The binder covered a patch of a bacterial nucleoside deaminase formed by the enzyme's first helix and the neighbouring strands, with two further helices at the margins. Nothing was tested at the bench: all structures and binding effects are a model's predictions.

Target sequence: MSNSHQIFIEQTIELANQAKVNGNHPFGALLVWDGEVVLTAVNTVNTQNDITHHAELNLISAASRQFSSDELAEMTLYTSTEPCAMCAGAIYWSGIRKVVYGCSANTLGRIAGDSLMIPCREVLVHGAEPTDVIGPLLESEAEKVHHGFW

Starting minibinder, 77 residues: SAIERIKKRFKGFQIYITEFDKYTGLLVVKGDFQLSIRVDKDDIIEYRTLLPQPGKLLSEVKKAKKKYEKDLKELLN

In silico complex, binder last:
């Protein structure tokens, strides 16, 4: 169980590094259904010139076109850094109810400075349906991609 | 080294390298194909399954995998 979460978080960190090398912000995310990664996304804010193109939002936008909310409710979203309030809202509306993140918003705020410092749990707790949130996980590894970037 | 063998096997692919405390992670990319590979500190390759490219479904990546099945088999041998 926890080894599976660790492997998928490690893959989101690899995706975050891919985003960084390609000129975007260092964030990666993926969806797992029945033990398989069915979709991934990275931050594309710079390459698509759109400040809303966070990894999680890109992931959910693509996923909502391919899967029903009932299917999404069976999946787990993994992301390298804790979703901001915008992405937490998108997660809730998508029907995804299981979220695992690497680096916390608090840790990112210490590294990057000016950040939207509300924990995603504080957004998600207002949903009519509960969301299962696990994190931080592998935070010492997940924060590395942010060092020297901001 | 294992990383040099991977680079040689996948010449012409884009390779992203991420350093973790206990291993090196590689994303090996060409077209719709993407593979996540782990190389531990003993220089042993741990093959990982396909990782869909951003915005691509797993089914699209599986189609791309068929084009590179020979390279994947040779990497593990």
């Amino acid at each position: 169980m926890s080894n599976s979460h660790q492997i998928f978080i490690e893959q989101t960190i690899e995706l975050a590094n891919q985003a960084k090398v390609n000129g975007n912000h260092p964030f990666g995310a993926l969806l797992v259904w029945d033990g398989e990664v069915v979709l991934t996304a990275v931050n594309t804010v710079n390459t698509q010139n759109d400040i809303t193109h966070h990894a999680e939002l890109n992931l959910i936008s693509a996923a909502s076109r391919q899967f029903s909310s009932d299917e999404l409710a069976e999946m787990t979203l993994y992301t390298s850094t804790e979703p901001c309030a915008m992405c937490a809202g998108a997660i809730y509306w998508s029907g995804i109810r299981k979220v695992v993140y690497g680096c916390s918003a608090n840790t990112l705020g210490r590294i990057a400075g000016d950040s939207l410092m509300i924990p995603c749990r504080e957004v998600l707790v207002h949903g009519a349906e509960p969301t299962d949130v696990i994190g931080p996980l592998l935070e010492s590894e997940a924060e590395k991609v942010h060092h020297g970037f901001w | 080294s294992a990383i040099e063998r991977i680079k040689k096997r996948f010449k012409g692919f884009q390779i992203y390298i991420t350093e973790f405390d206990k291993y090196t992670g590689l994303l090996v990319v060409k077209g719709d194909f993407q593979l996540s590979i782990r190389v531990d500190k003993d220089d042993i390759i741990e093959y990982r399954t396909l990782l869909p490219q951003p915005g691509k479904l797993l089914s699209e990546v599986k189609k791309a995998k068929k084009k590179y099945e020979k390279d994947l088999k040779e990497l593990l041998n």

At the start, the binder's sheet lay against the target's first helix, from E10 to N22. The binder loop carrying F20 and D21 reached target E141 and K144, while the stretch from binder L51 to L58 followed target E36 to V42. All swaps were made in the binder.

## Mutant 1: D21T

D21T was predicted to be deleterious. In its loop, the aspartate had formed a salt bridge with target K144, despite lying near the like-charged target E141. Threonine hydrogen-bonded to both, but neutral bonds apparently did not make up for the charge pair.

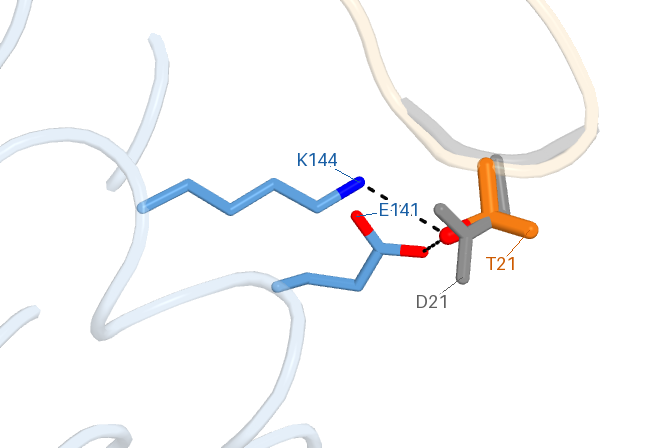
D21T beside target E141 and K144, with the old side chain gray, the new one orange and target residues blue. In every panel, a dashed line is a polar contact in that particular model; the text goes by what most predictions agree on, which may be fewer bonds.

## Mutant 2: Y16F

Y16F ranked lower than the start. On the first strand, the tyrosine had rested against target Q18, V21 and N22 and hydrogen-bonded to N22. Phenylalanine kept the packing but lost the bond, and the binder shifted, suggesting that the hydroxyl helped position it.

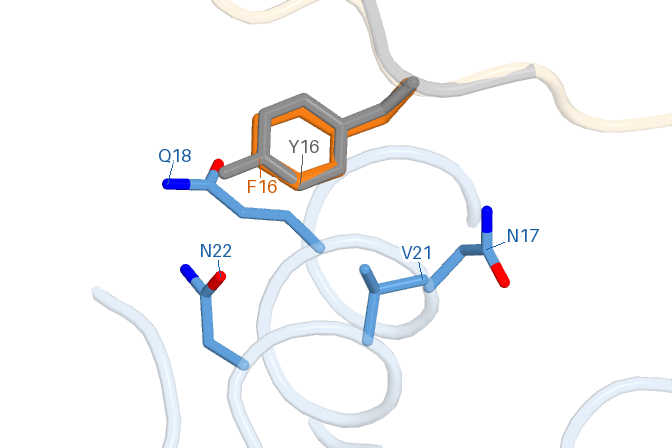
Y16F with target N17, Q18, V21 and N22.

## Mutant 3: D21W

The predicted effect of D21W was negative. Tryptophan retained only the backbone hydrogen bond to target E141, and the binder moved. As with threonine, losing the salt bridge to target K144 was a plausible cause.

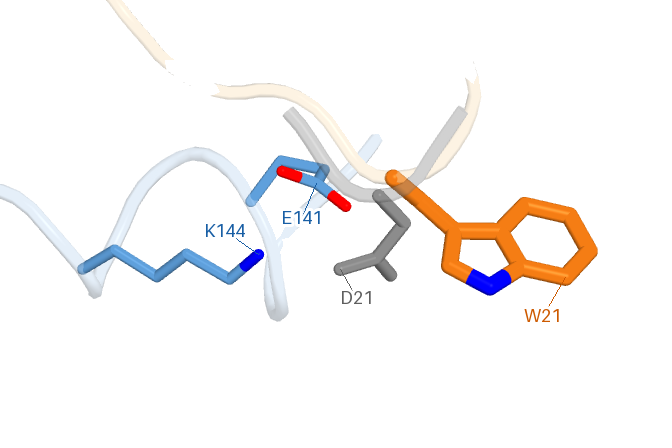
D21W near target E141 and K144.

## Mutant 4: R48D

R48D was predicted to be neutral and was not kept. The arginine, on the fourth strand, had no stable partner, whereas aspartate hydrogen-bonded to target Q11. The binder also shifted, and its L51 left target Q11 and L15, so gains and losses may have cancelled.

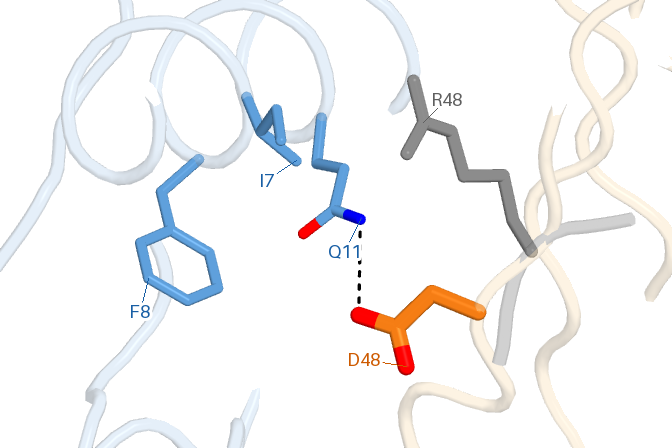
R48D with target I7, F8 and Q11.

## Mutant 5: Y16S

Y16S was a far poorer predicted binder than the start. Serine touched target Q18 but no longer reached V21 or N22. In the shifted complex, binder Q14 gained hydrogen bonds to target Q18 and N22, which seemed a poor substitute for the ring's broad contact.

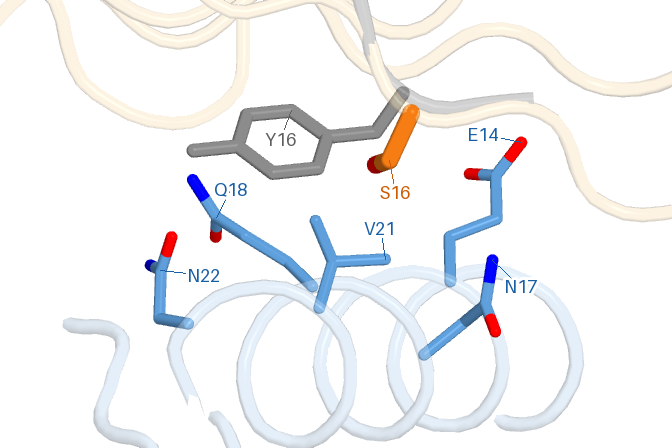
Y16S facing target Q18, V21 and N22.

## Mutant 6: F20E

F20E was predicted to be severely damaging. The loop phenylalanine had nestled among target E10, I13, E14 and E141. The mutant could not be placed reliably, so its contacts were unknown, but putting a carboxylate among three glutamates probably replaced packing with repulsion.

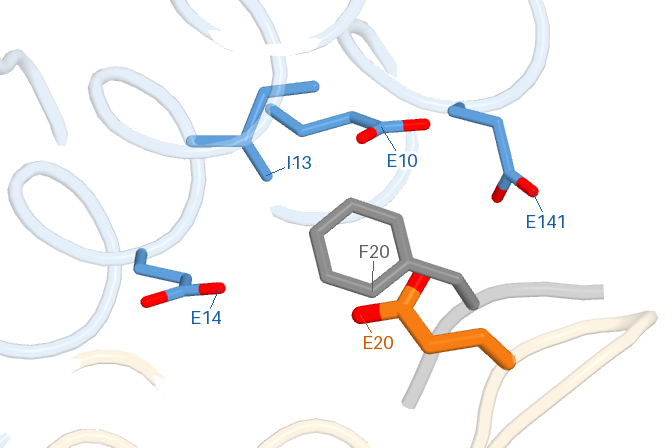
F20E laid onto the earlier design's pose, with target E10, I13, E14 and E141.

## Mutant 7: Y47R

Y47R was predicted to be beneficial and became the current lead. The tyrosine, on the fourth strand, had made no lasting contact. Arginine lay against target I7 and formed a salt bridge with E10; its long chain and positive tip appeared to suit this pairing of hydrophobic and acidic neighbours.

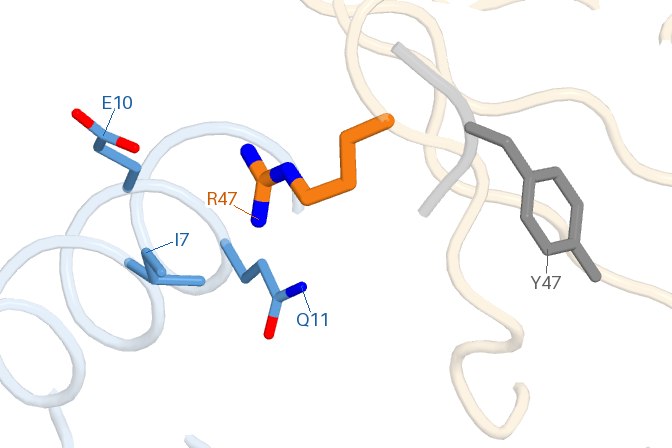
Y47R with target I7, E10 and Q11.

## Mutant 8: Y16M/L27F/G55A

Y16M/L27F/G55A ranked far below the current lead. Methionine kept contact with target Q18 and V21 but lost N22. On the second strand, F27 met target E14, L15 and Q18, as leucine had. In the long loop, A55 lost glycine's backbone hydrogen bond to target T40 and only grazed V38. Either lost bond could have mattered, but the swaps were not separated.

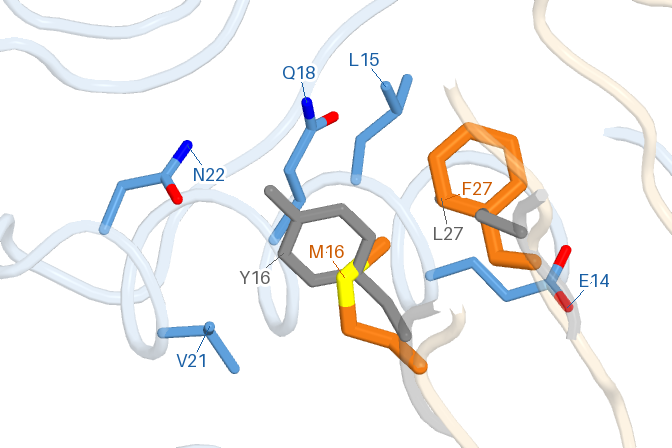
Y16M and L27F with target E14, L15, Q18, V21 and N22.

## Mutant 9: E19L

E19L was predicted to be tolerated, with no gain, and the current lead stood. The first-strand glutamate had only brushed target E141 and K144, and leucine only brushed K144. This position seemed too peripheral for its charge to count.

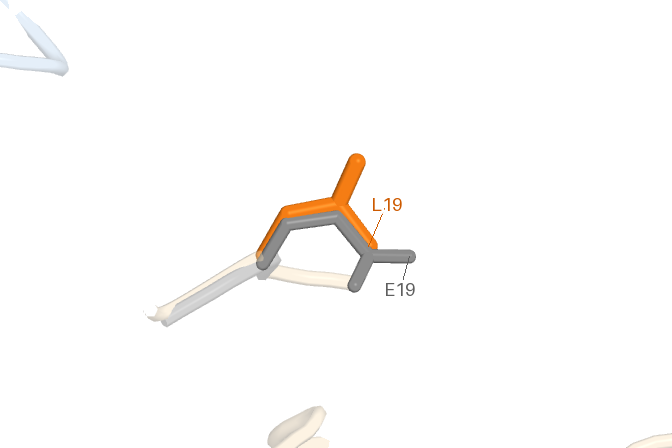
E19L, with no target residue close enough to be drawn.

## Mutant 10: Y23E/L58Y/K65R

Y23E/L58Y/K65R was predicted to be advantageous, and all three swaps joined Y47R in the current lead. On the binder's second helix, R65 formed a salt bridge with target E36 and a hydrogen bond to the V37 backbone, where lysine had no regular contact. Y58 still lay against target V38, but exchanged leucine's E36 contact and backbone bond to V38 for packing against target F67 and a backbone bond to Q66.

On the second strand, E23 gave up tyrosine's packing and hydrogen bond with target E10 and brought like charges together. The helix contacts may have outweighed that cost, though no swap could be credited alone.

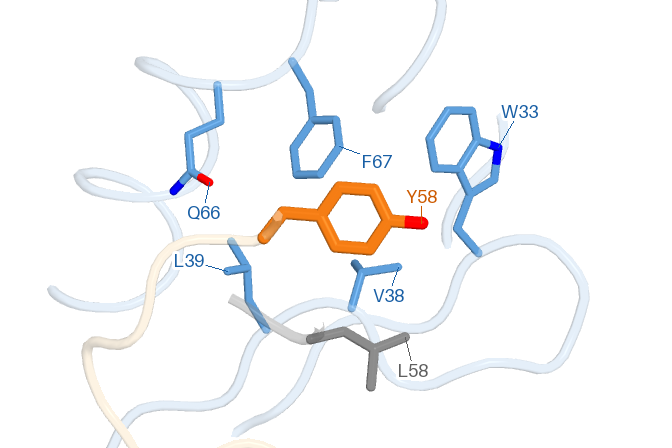
L58Y with target V38, Q66 and F67, the old binder laid onto the new pose.

## Mutant 11: K8E/L51I/K62R

The predicted effect of K8E/L51I/K62R was strongly negative. Binder helix positions 8 and 62 had no persistent contacts before or after. Loop residue L51 had spanned target Q11, L15, V37 and T40, whereas isoleucine reached only V37. Branching closer to the backbone may have spoiled the fit, although indirect effects of the other swaps remained possible.

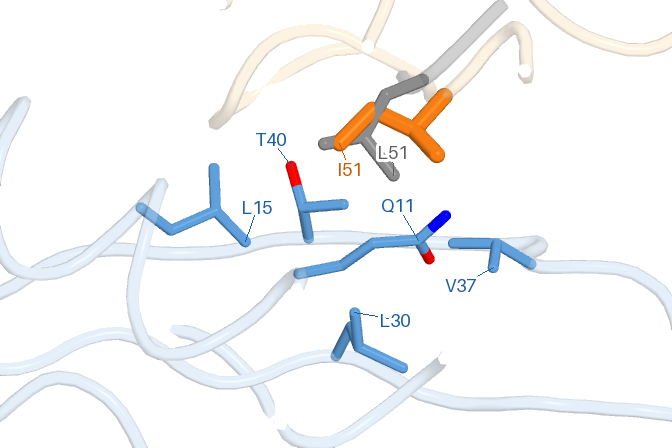
L51I among target Q11, L15, L30, V37 and T40.

## Mutant 12: D21T/R38Y/L51I

D21T/R38Y/L51I was a poorer predicted binder than the current lead. On the third strand, Y38 contacted target E10 and E14 and hydrogen-bonded to E14 and the Q11 backbone, but arginine's salt bridges to both glutamates were gone. T21 again lacked the bridge to target K144, and I51 again met only target V37. Any of these losses could have contributed.

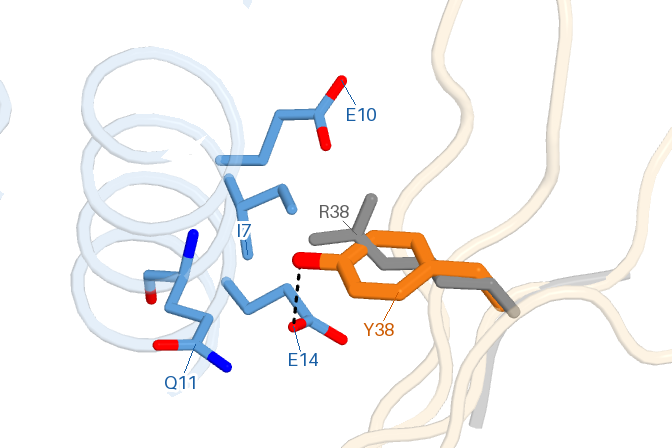
R38Y with target I7, E10, Q11 and E14.

## Mutant 13: Y16E

Y16E was predicted to be highly deleterious. Glutamate held none of tyrosine's contacts with target Q18, V21 and N22, and binder I17 and T18 lost their hydrogen bonds to target N17. The ring therefore appeared to steady the adjoining strand as well.

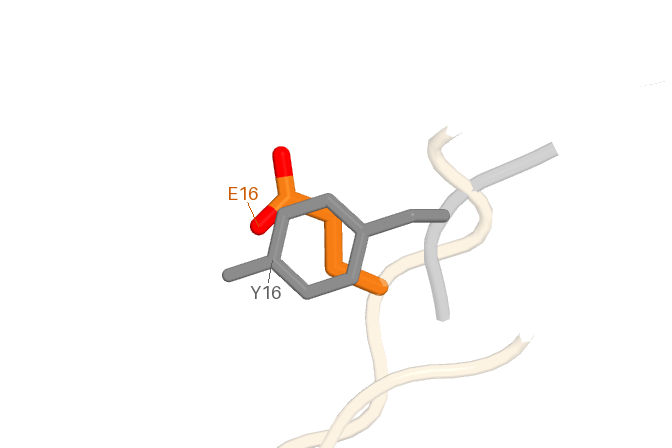
Y16E, the old binder laid onto the new pose, with no target residue near enough to draw.

## Mutant 14: F20Y/R38Q/L57P

F20Y/R38Q/L57P ranked lower than the current lead. Y20 preserved the ring's packing and added hydrogen bonds to target E14 and the E10 backbone. Q38 replaced the salt bridges to those glutamates with a hydrogen bond to E10. In the long loop, P57 only skimmed target L39 and Q66, where leucine had rested against Q66. Lost charge pairing was one possible explanation, not isolated here.

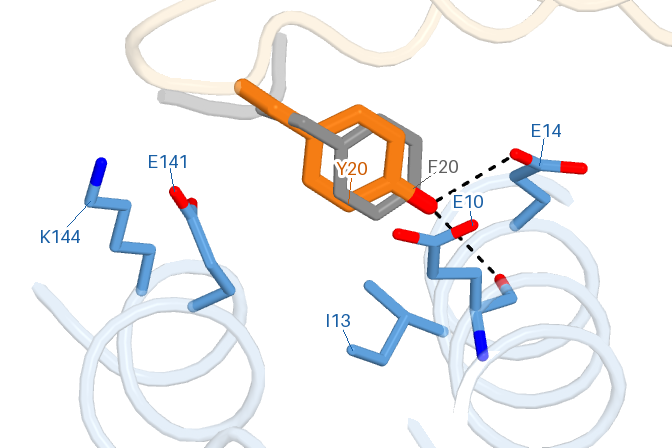
F20Y among target E10, I13, E14 and E141.

## Mutant 15: R65I

R65I was predicted to be very damaging. Isoleucine could supply neither arginine's salt bridge to target E36 nor its hydrogen bond to the V37 backbone, and no dependable placement emerged. This suggested that the current lead relied on a polar anchor here.

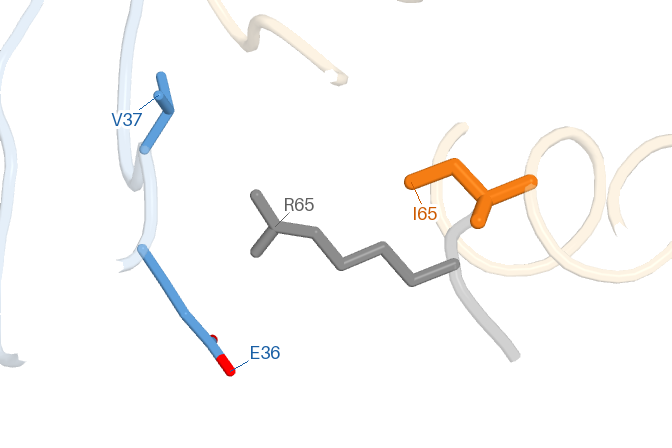
R65I laid onto the earlier design's pose, beside target E36 and V37.

## Mutant 16: Q34M

Q34M had a negative predicted effect. The third-strand glutamine had hydrogen-bonded to target Q18, while methionine made only glancing contact with target L15, Q18 and T40. Binder L51 also lost target L15 and T40, so the cost may have included nearby packing.

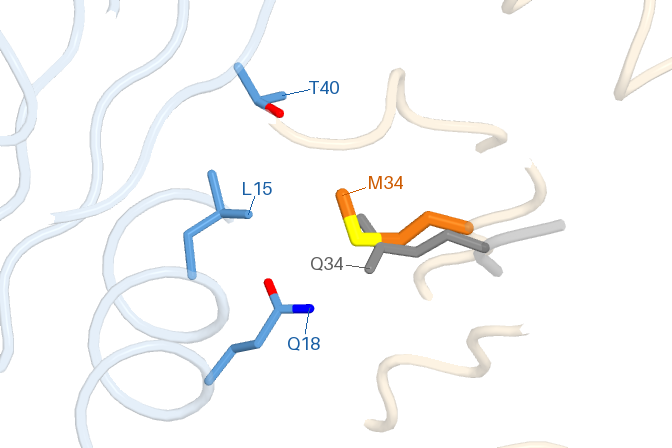
Q34M with target L15, Q18 and T40.

## Mutant 17: D21K/L51S/Y58L

D21K/L51S/Y58L ranked far lower than the current lead. K21 lost the salt bridge to target K144 and scarcely reached E141. S51 hydrogen-bonded to the backbone of target V38 and L39 instead of spanning helix and strand. L58 kept target V38 but lost F67 and Q66, and binder R47 left target I7 and E10. The losses were too widespread to assign to one swap.

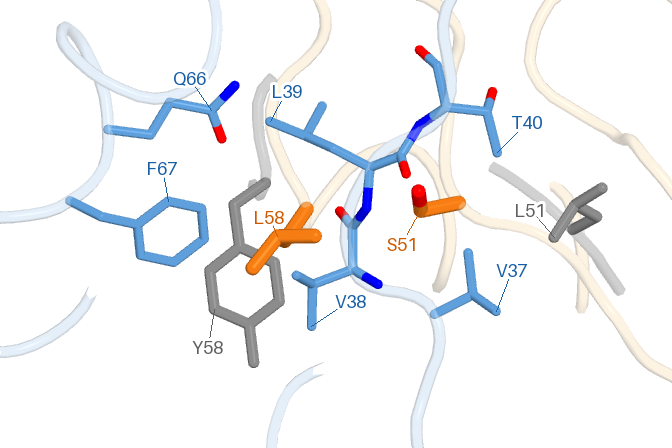
L51S and Y58L with target V37 to T40, Q66 and F67, the old binder laid onto the new pose.

## The final design

The best predicted binder was mutant 10, carrying Y23E/Y47R/L58Y/K65R relative to the start, and its interface was modelled with confidence.

Final sequence: SAIERIKKRFKGFQIYITEFDKETGLLVVKGDFQLSIRVDKDDIIERRTLLPQPGKLYSEVKKARKKYEKDLKELLN

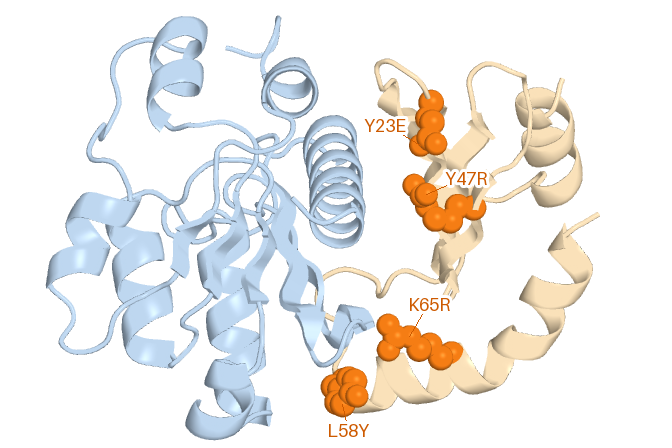
The whole final complex, target pale blue and binder pale orange, with side chains that differ from the start as orange spheres.

## What this target wants

Along the target's first helix, the predictions favored aromatic packing and complementary charge. Binder position 16 did best as tyrosine, offering both a ring and a hydroxyl, and F20 suited the site around target I13. Arginine at 47, and less certainly at 38, matched the acidic surface around target E10. Binder Q34 supplied a hydrogen bond to target Q18, and D21 a negative partner for target K144.

Along the target's strands, the predictions favored binder R65 opposite target E36. Evidence from combined swaps also pointed to binder L51 bridging helix and strand, G55 pairing with the target backbone, and Y58 reaching target F67.

The predictions argued against shrinking or charging binder position 16, putting an acid at 20, removing the acid at 21, or making 34 or 65 hydrophobic. Extra hydrogen bonds generally did not compensate for lost packing or salt bridges.